The surface this nanobody covers is made of a short N-terminal helix, a stretch of β-strand and the loops beside them, all on an NlpC/P60 domain-containing protein from an unclassified Endozoicomonas. The structures and binding outcomes described here are computed, not measured.

Target sequence: MNIIPYLDRYWKKGEYDCWSLVREVYRQEAGIDLPVIVVDVDNLRDVLRAFTDEHNLSCWHPVPEPEHLCLAFFSPGRHHTTHCGIWLDIADGRFLHLPRNSFTVCEDRQGLERGGWVNPSFYRYSASSGVS

Starting nanobody: QVQLAESGGGLVQAGGSLRLSCAASGRTSDIHPMGWFRQAPGKERDFVAGISLRRGKTYYADSVKGRFTITRDNYKNTLYLQMDSLKPEDTAVYYCKGDLFRIETPTTDSVWGQGTLVTVSS

Here is the predicted structure of the unmutated complex.
Amino acid sequence: MNIIPYLDRYWKKGEYDCWSLVREVYRQEAGIDLPVIVVDVDNLRDVLRAFTDEHNLSCWHPVPEPEHLCLAFFSPGRHHTTHCGIWLDIADGRFLHLPRNSFTVCEDRQGLERGGWVNPSFYRYSASSGVS
Amino acid sequence: QVQLAESGGGLVQAGGSLRLSCAASGRTSDIHPMGWFRQAPGKERDFVAGISLRRGKTYYADSVKGRFTITRDNYKNTLYLQMDSLKPEDTAVYYCKGDLFRIETPTTDSVWGQGTLVTVSS
């Protein structure tokens, strides 16, 4: 997977945030059009409620260990704000994500912790669980 | 191993112009986007303008769009910020930033210059 095209994406309030990056990666790398989330992505309860409210159409399944292209939710440890990104199975794991007021960042777990992002939760995307 | 050096700051009257330069040295092939940020006294460092070195796409903060122009001279490894129609609220220390990515790591990192002061008097 080539991540260089994503590195020049800049955060812009109301236009391009951490979820926008996730949607772009899924579109480009997996051909999947994820929905625009109209909730406050900084509020974990709002984000979780959006996934729960779409359970019959929801395609997100928690996993105990990260998998390539899986969604990651982060908590800053001492804050209740949420942040999201993509886990990549490169170099024993990298997180591709877009913090506020920055360009896209690709970093390992230690880099996330230096930036205050801790306790990632991982979710696998599956387009449909009821079709067989 | 990558160093950035800003120049071109100074005192200018409102309505005037300045051109900032940022010379990059070292392993400059590791730099992917570059940008300008500014920090006014007592405030956080804010984005001003950015450029994708691979595609040449530019990004501007709403407060400077139409007044500032970011460009890059690939041969000199130098980033420029042309600032026109300057206002007193543009007074700040201006910083050049490069985002590094080495495919062998692969992780991103950032490098900042030391800053150059721009003062816009009324």
């Amino acid at each position: 997977m080539n991540i260089i095209p994503y590195l020049d994406r800049y955060w812009k309030k109301g236009e391009y945030d951490c979820w926008s990056l996730v949607r772009e990666v899924y579109r480009q790398e997996a051909g999947i059009d994820l929905p625009v989330i109209v909730v406050d992505v900084d509020n974990l309860r709002d984000v979780l409620r959006a996934f729960t409210d779409e359970h019959n159409l929801s395609c997100w399944h928690p996993v105990p260990e990260p998998e390539h292209l899986c969604l990651a939710f982060f908590s800053p440890g001492r804050h209740h704000t949420t942040h999201c990104g993509i886990w990549l199975d490169i170099a024993d794991g990298r997180f591709l994500h877009l913090p506020r007021n920055s360009f896209t960042v690709c970093e390992d777990r230690q880099g996330l912790e230096r930036g205050g992002w801790v306790n990632p939760s991982f979710y696998r995307y599956s387009a449909s669980s009821g079709v067989s | 191993q990558v160093q950035l050096a800003e120049s071109g700051g100074g005192l200018v009257q409102a309505g005037g112009s300045l051109r900032l330069s940022c010379a990059a040295s070292g392993r400059t092939s590791d730099i992917h986007p570059m940008g300008w940020f500014r920090q006014a006294p007592g405030k956080e460092r804010d984005f001003v303008a950015g450029i994708s070195l691979r595609r040449g796409k530019t990004y501007y903060a709403d407060s400077v769009k139409g007044r500032f122009t970011i460009t890059r001279d690939n041969y000199k490894n130098t980033l420029y910020l042309q600032m026109d129609s300057l206002k007193p609220e543009d007074t700040a220390v201006y910083y050049c930033k490069g985002d590094l990515f080495r495919i062998e790591t692969p992780t991103t990192d950032s490098v900042w210059g030391q800053g150059t002061l721009v003062t816009v008097s009324s």

Numbering runs sequentially along each chain, with no antibody scheme. Edited residues are always the binder's, and the residues they touch are the target's.

The first variant changes Asp99 to Trp in CDR3, where the aspartate rests against target Phe103. Once this edit is introduced, the predicted interaction strengthens, and Trp99 is carried forward. The indole lies against Ser102 and Phe103 and hydrogen-bonds to Ser102. CDR2 also shifts, with binder Arg54 engaging target Asp8 as Ser52 and Arg55 give up their polar links to it. In this background, an aromatic ring may cover the Phe103 loop better than a small carboxylate.

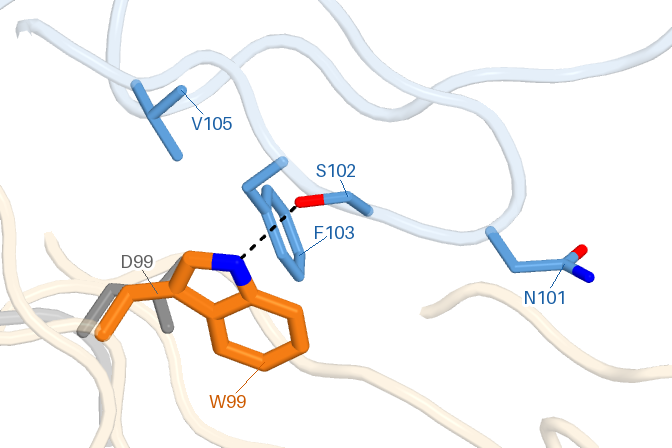
Asp99 (gray) to Trp (orange), with target Asn101, Ser102, Phe103 and Val105 in blue. Dashes in these pictures mark polar contacts in a single prediction; the text follows the consensus of the predictions, so the two can differ.

The next variant combines Ser52 to Arg and Tyr59 to Val in CDR2 with Thr108 to Tyr in CDR3. Ser52 touches Asp8, Tyr59 lies against Tyr10 and Phe103, and Thr108 sits on Val105 and Cys106, hydrogen-bonding to the Cys106 backbone through both main chain and hydroxyl. This variant is expected to bind far more weakly than the best design so far and is dropped. It has no reliably modelled pose, so crowding at 52 or 108 and lost aromatic packing at 59 are only guesses.

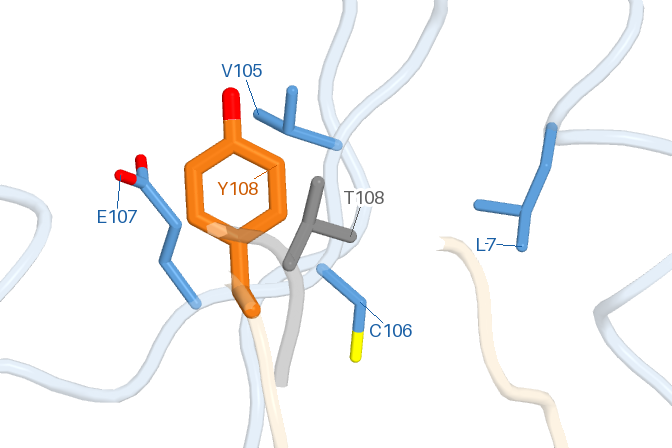
Thr108 to Tyr, overlaid on the earlier design's pose, near target Leu7, Val105, Cys106 and Glu107.

Another variant makes Ser52 to Ala, Arg55 to Ile and Thr107 to Leu. Ser52 touches Asp8, Arg55 sits near the like-charged target Arg9, and Thr107 in CDR3 leans on Arg94. Introducing these edits raises predicted binding, and all three are kept. Ala52 and Ile55 both meet Asp8, which now forms a salt bridge with binder Arg54, while Leu107 reaches across Arg94, Glu107 and Asp108. Less charge repulsion and broader strand coverage could both contribute.

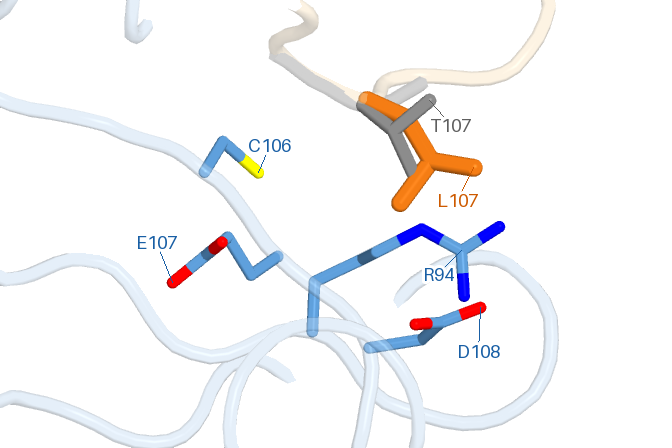
Thr107 to Leu beside target Arg94, Cys106, Glu107 and Asp108.

Pro33 to Val, Pro106 to Phe and Thr108 to Ile come together. Pro33 in CDR1 touches Phe103, Pro106 rests on Ile90 and Arg94 with a backbone hydrogen bond to the latter, and Thr108 bonds to Cys106. With these edits in place, the modelled interaction weakens, so none is retained. Val33 still meets Phe103, while Phe106 and Ile108 reach Ile3 and Leu7, respectively. However, the bond from 106 to Arg94 goes, as do the hydroxyl bond to Cys106 and binder Trp99's bond to Ser102. The added hydrophobic contact perhaps fails to repay those losses.

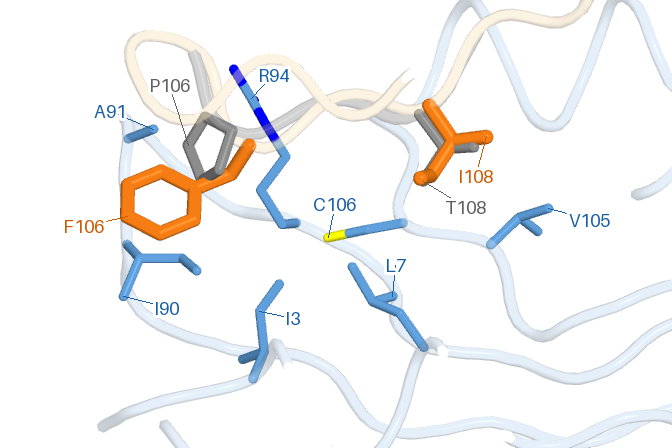
Pro106 to Phe and Thr108 to Ile among target Ile3, Leu7, Ile90, Arg94 and Cys106.

His32 to Tyr alters a CDR1 residue that touches Ile4 on the target helix. The variant is predicted to bind on par with the best design so far and is not adopted. Tyrosine adds contact with Leu7, apparently too little to matter alone.

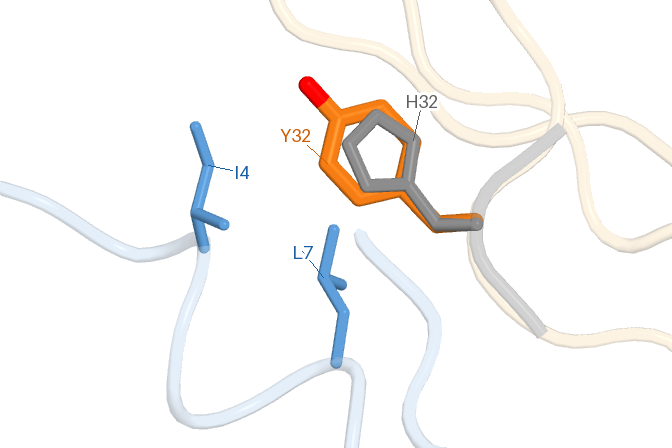
His32 to Tyr next to target Ile4 and Leu7.

Pro106 to Leu replaces the CDR3 proline lying on Ile90 and Arg94. Introducing it leaves computed binding about the same, and proline stays. Leucine loses the packing against Arg94 but preserves the backbone bond and the Ile90 contact, which may be what this position needs.

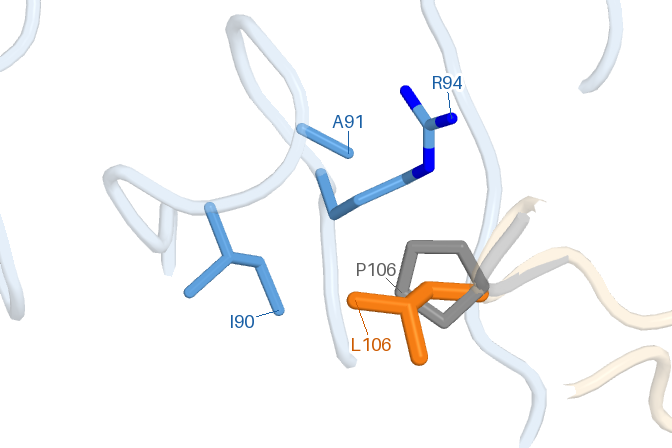
Pro106 to Leu near target Ile90, Ala91 and Arg94.

Asp109 to Ser removes a CDR3 charge that has no lasting contact with the target. After this edit, the predicted interaction persists essentially unaltered, and the variant is set aside. Serine finds no partner either, which probably explains the indifference.

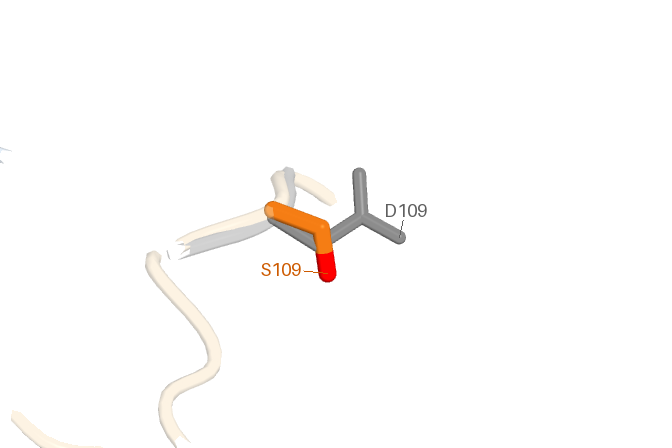
Asp109 to Ser, with no target residue near enough to draw.

His32 to Tyr and Pro106 to Leu now appear alongside Pro33 to Ala. His32 touches Ile4, Pro33 touches Phe103, and Pro106 lies on Ile90 and Arg94. This variant is expected to bind more strongly than the best design so far and takes its place. Tyr32 now rests on Leu7 and hydrogen-bonds to the Thr104 backbone, Ala33 keeps Phe103, and Leu106 keeps Ile90 and the bond to Arg94. Binder Trp99 also gains target Tyr10. Since the edits at 32 and 106 are neutral singly, alanine may let CDR1 settle differently, though it is not tested alone.

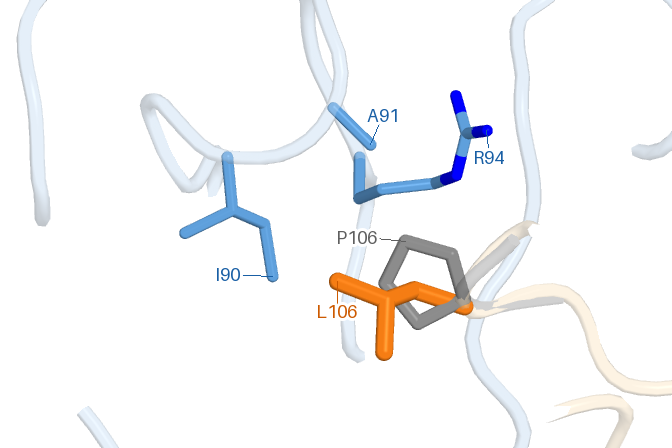
Pro106 to Leu in the combined variant, with target Ile90, Ala91 and Arg94.

The following variant makes Tyr32 to Leu, Gly50 to Glu and Thr105 to Leu. Tyr32 holds Leu7 and the Thr104 backbone, Gly50 in CDR2 grazes Phe103, and Thr105 in CDR3 bonds to Arg94 through its main chain. Introducing the set lowers predicted binding, and it is discarded. Leu32 keeps Leu7 but loses the Thr104 bond, while Leu105 preserves the Arg94 bond. Glu50 presses against Tyr10 and Phe103, hydrogen-bonding to Tyr10, but binder Tyr59 and Asp62 lose their links to target Asp8 and Lys12. A carboxylate among those rings may be costly, as may the missing polar contacts.

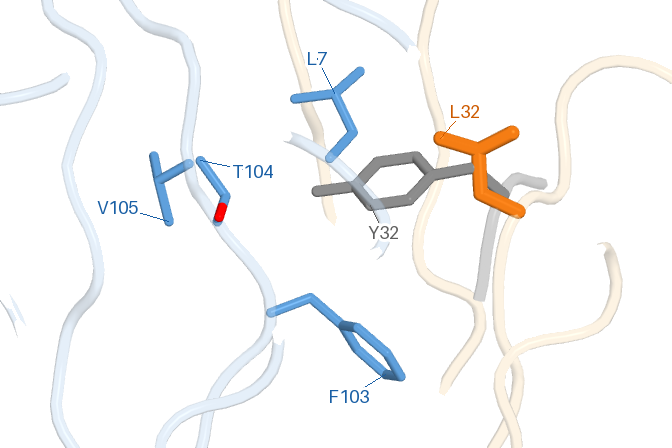
Tyr32 to Leu with target Leu7, Phe103, Thr104 and Val105.

Thr105 to Lys changes the residue whose backbone bonds to Arg94. Once lysine is introduced, the modelled interaction is much as before, and threonine remains. The bond survives, presumably because it does not depend on the side chain.

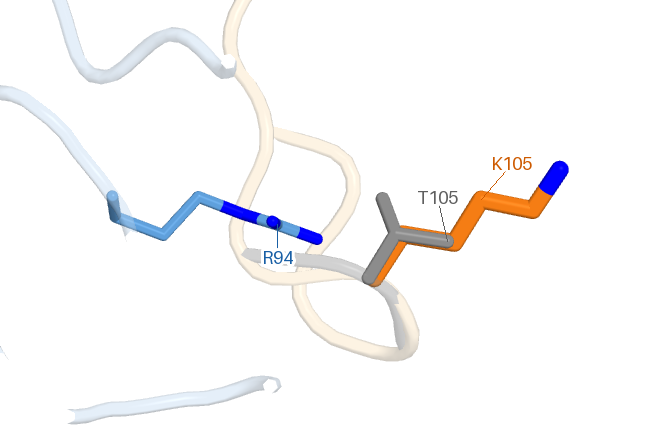
Thr105 to Lys beside target Arg94.

Phe101 to Leu replaces a CDR3 ring spanning Ile3, Ile4 and Leu7 on the helix. Predicted binding is level with the best design so far, which stands. Leucine reaches only Leu7, suggesting that the ring's wider coverage adds little.

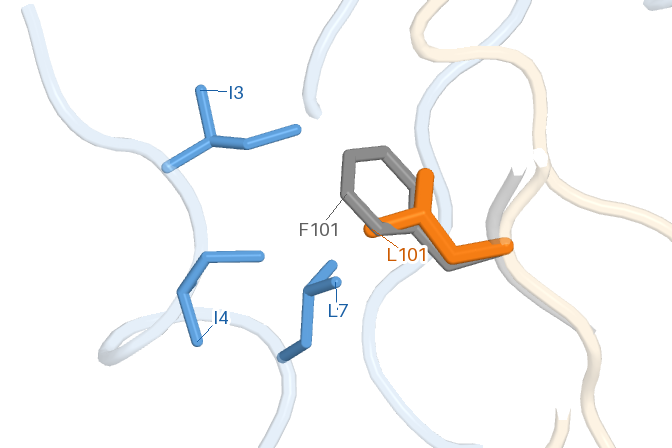
Phe101 to Leu facing target Ile3, Ile4 and Leu7.

Tyr59 to Phe removes a hydroxyl bonded to the Asp8 backbone from a ring lying on Tyr10 and Phe103. The edit leaves computed binding intact and is not carried forward. Phenylalanine keeps the ring contacts, so the hydrogen bond seems dispensable here.

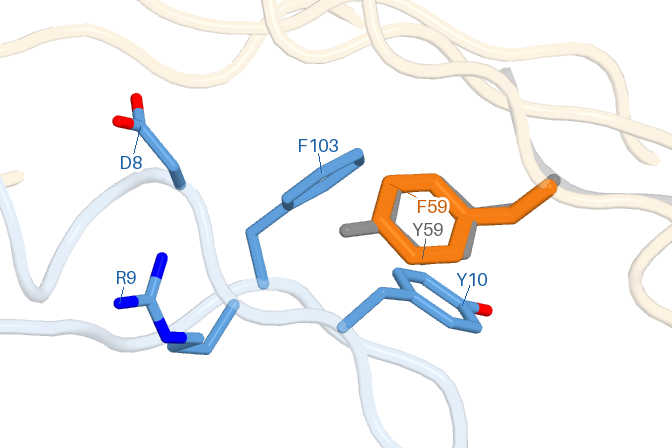
Tyr59 to Phe with target Asp8, Arg9, Tyr10 and Phe103.

Ile55 to Tyr, Leu106 to Asn and Thr108 to Ile are tried together. Ile55 touches Asp8, Leu106 holds Ile90 and bonds to Arg94, and Thr108 pairs with the strand at Cys106. Once these are introduced, the predicted interaction weakens sharply, and the variant is rejected. Tyr55 and Asn106 hardly reach the target, and Ile108 keeps its packing and main-chain bond but lacks the hydroxyl. A loosened CDR3 grip is a plausible cause, although no single edit can be blamed.

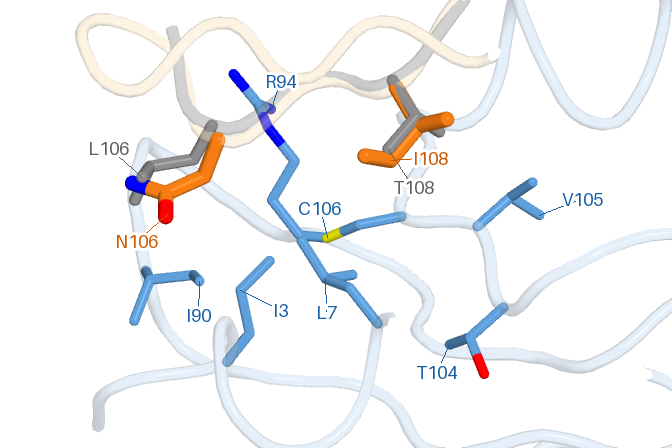
Thr108 to Ile and Leu106 to Asn near target Leu7, Ile90, Arg94, Val105 and Cys106.

Within CDR3, a variant joins Trp99 to Asp, Leu100 to Val and Phe101 to Leu. Trp99 covers Tyr10, Ser102 and Phe103, Leu100 has no regular partner, and Phe101 spans the helix. Binding is expected to match the best design so far, which is retained. Asp99 only brushes Phe103, Val100 remains unengaged, and Leu101 keeps just Leu7. Given tryptophan's earlier benefit, the contacts do not explain this tolerance.

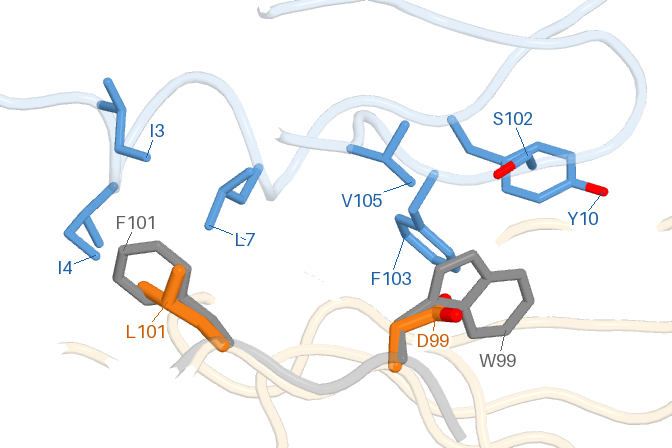
Trp99 to Asp and Phe101 to Leu with target Ile3, Ile4, Leu7, Tyr10, Ser102 and Phe103.

Ile55 to Thr shortens a CDR2 side chain resting on Asp8. Introducing it leaves predicted binding about where it is, and isoleucine stays. Threonine scarcely reaches Asp8, so close packing there probably counts for little.

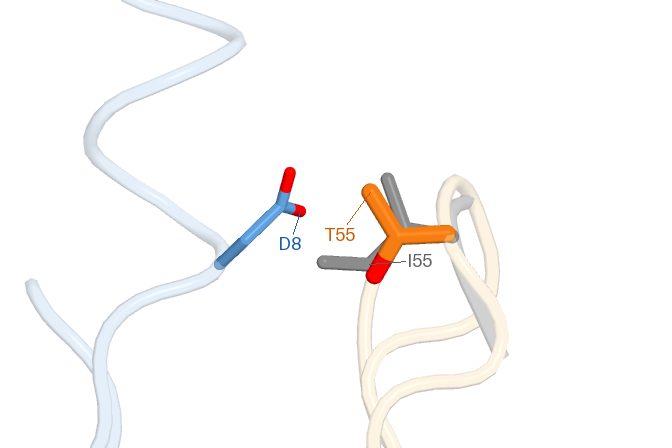
Ile55 to Thr beside target Asp8.

Arg54 to Tyr, Trp99 to Tyr and Leu107 to Phe form another variant. Arg54 makes the salt bridge to Asp8, Trp99 covers Tyr10 and Phe103 and bonds to Ser102, and Leu107 spans Arg94, Glu107 and Asp108. With these edits, the computed interaction weakens, and they are not kept. Tyr54 trades the salt bridge for contact with Ile4, Tyr99 loses Tyr10 and the Ser102 bond, and Phe107 leaves Arg94. Any of these losses could contribute.

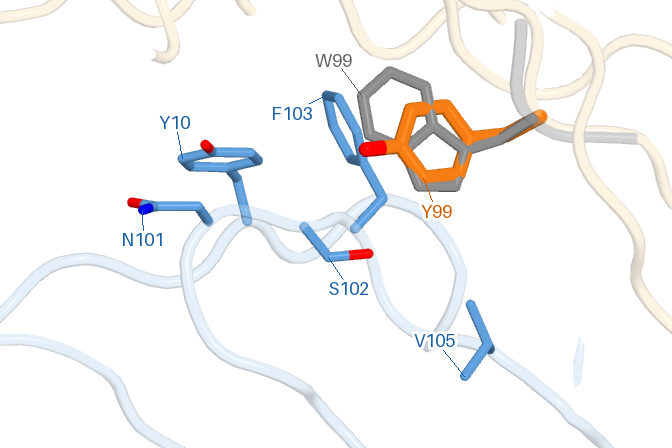
Trp99 to Tyr among target Tyr10, Asn101, Ser102, Phe103 and Val105.

The best design overall carries His32 to Tyr, Pro33 to Ala, Ser52 to Ala, Arg55 to Ile, Asp99 to Trp, Pro106 to Leu and Thr107 to Leu. It is predicted to bind far better than the starting nanobody, with a confidently modelled interface.

Final sequence: QVQLAESGGGLVQAGGSLRLSCAASGRTSDIYAMGWFRQAPGKERDFVAGIALRIGKTYYADSVKGRFTITRDNYKNTLYLQMDSLKPEDTAVYYCKGWLFRIETLLTDSVWGQGTLVTVSS

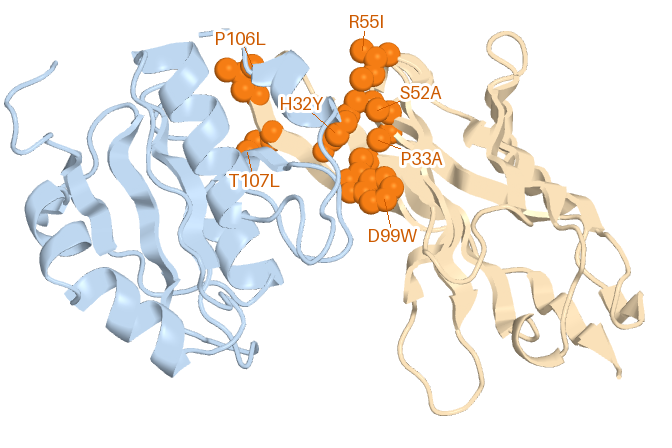
The whole final complex, with the target pale blue, the binder pale orange and side chains that differ from the start as orange spheres.

The predictions favor a binder whose residues 105 to 108 lie along the target's strands, making backbone hydrogen bonds to Arg94 and Cys106. Leucine suits 106 and 107, and threonine is the safest choice at 108, since every variant replacing it fares worse, though always with other edits. Around target Tyr10 and Phe103, they favor an aromatic ring at binder 59, small residues at 33 and 50, and tryptophan at 99, whose benefit seems to depend on context. Along the helix, the preferred binder has Tyr32, a hydrophobic side chain at 101, and Arg54 paired with target Asp8, flanked by a small residue at 52 and a modest, uncharged one at 55.

The binder's side chains at 105 and 109 appear to have some freedom. What the predictions discourage, on the evidence of combined edits, is adding bulk at the expense of the strand hydrogen bonds or the Asp8 salt bridge, putting a short polar residue at 106, or pushing large charged side chains into positions 50 and 52.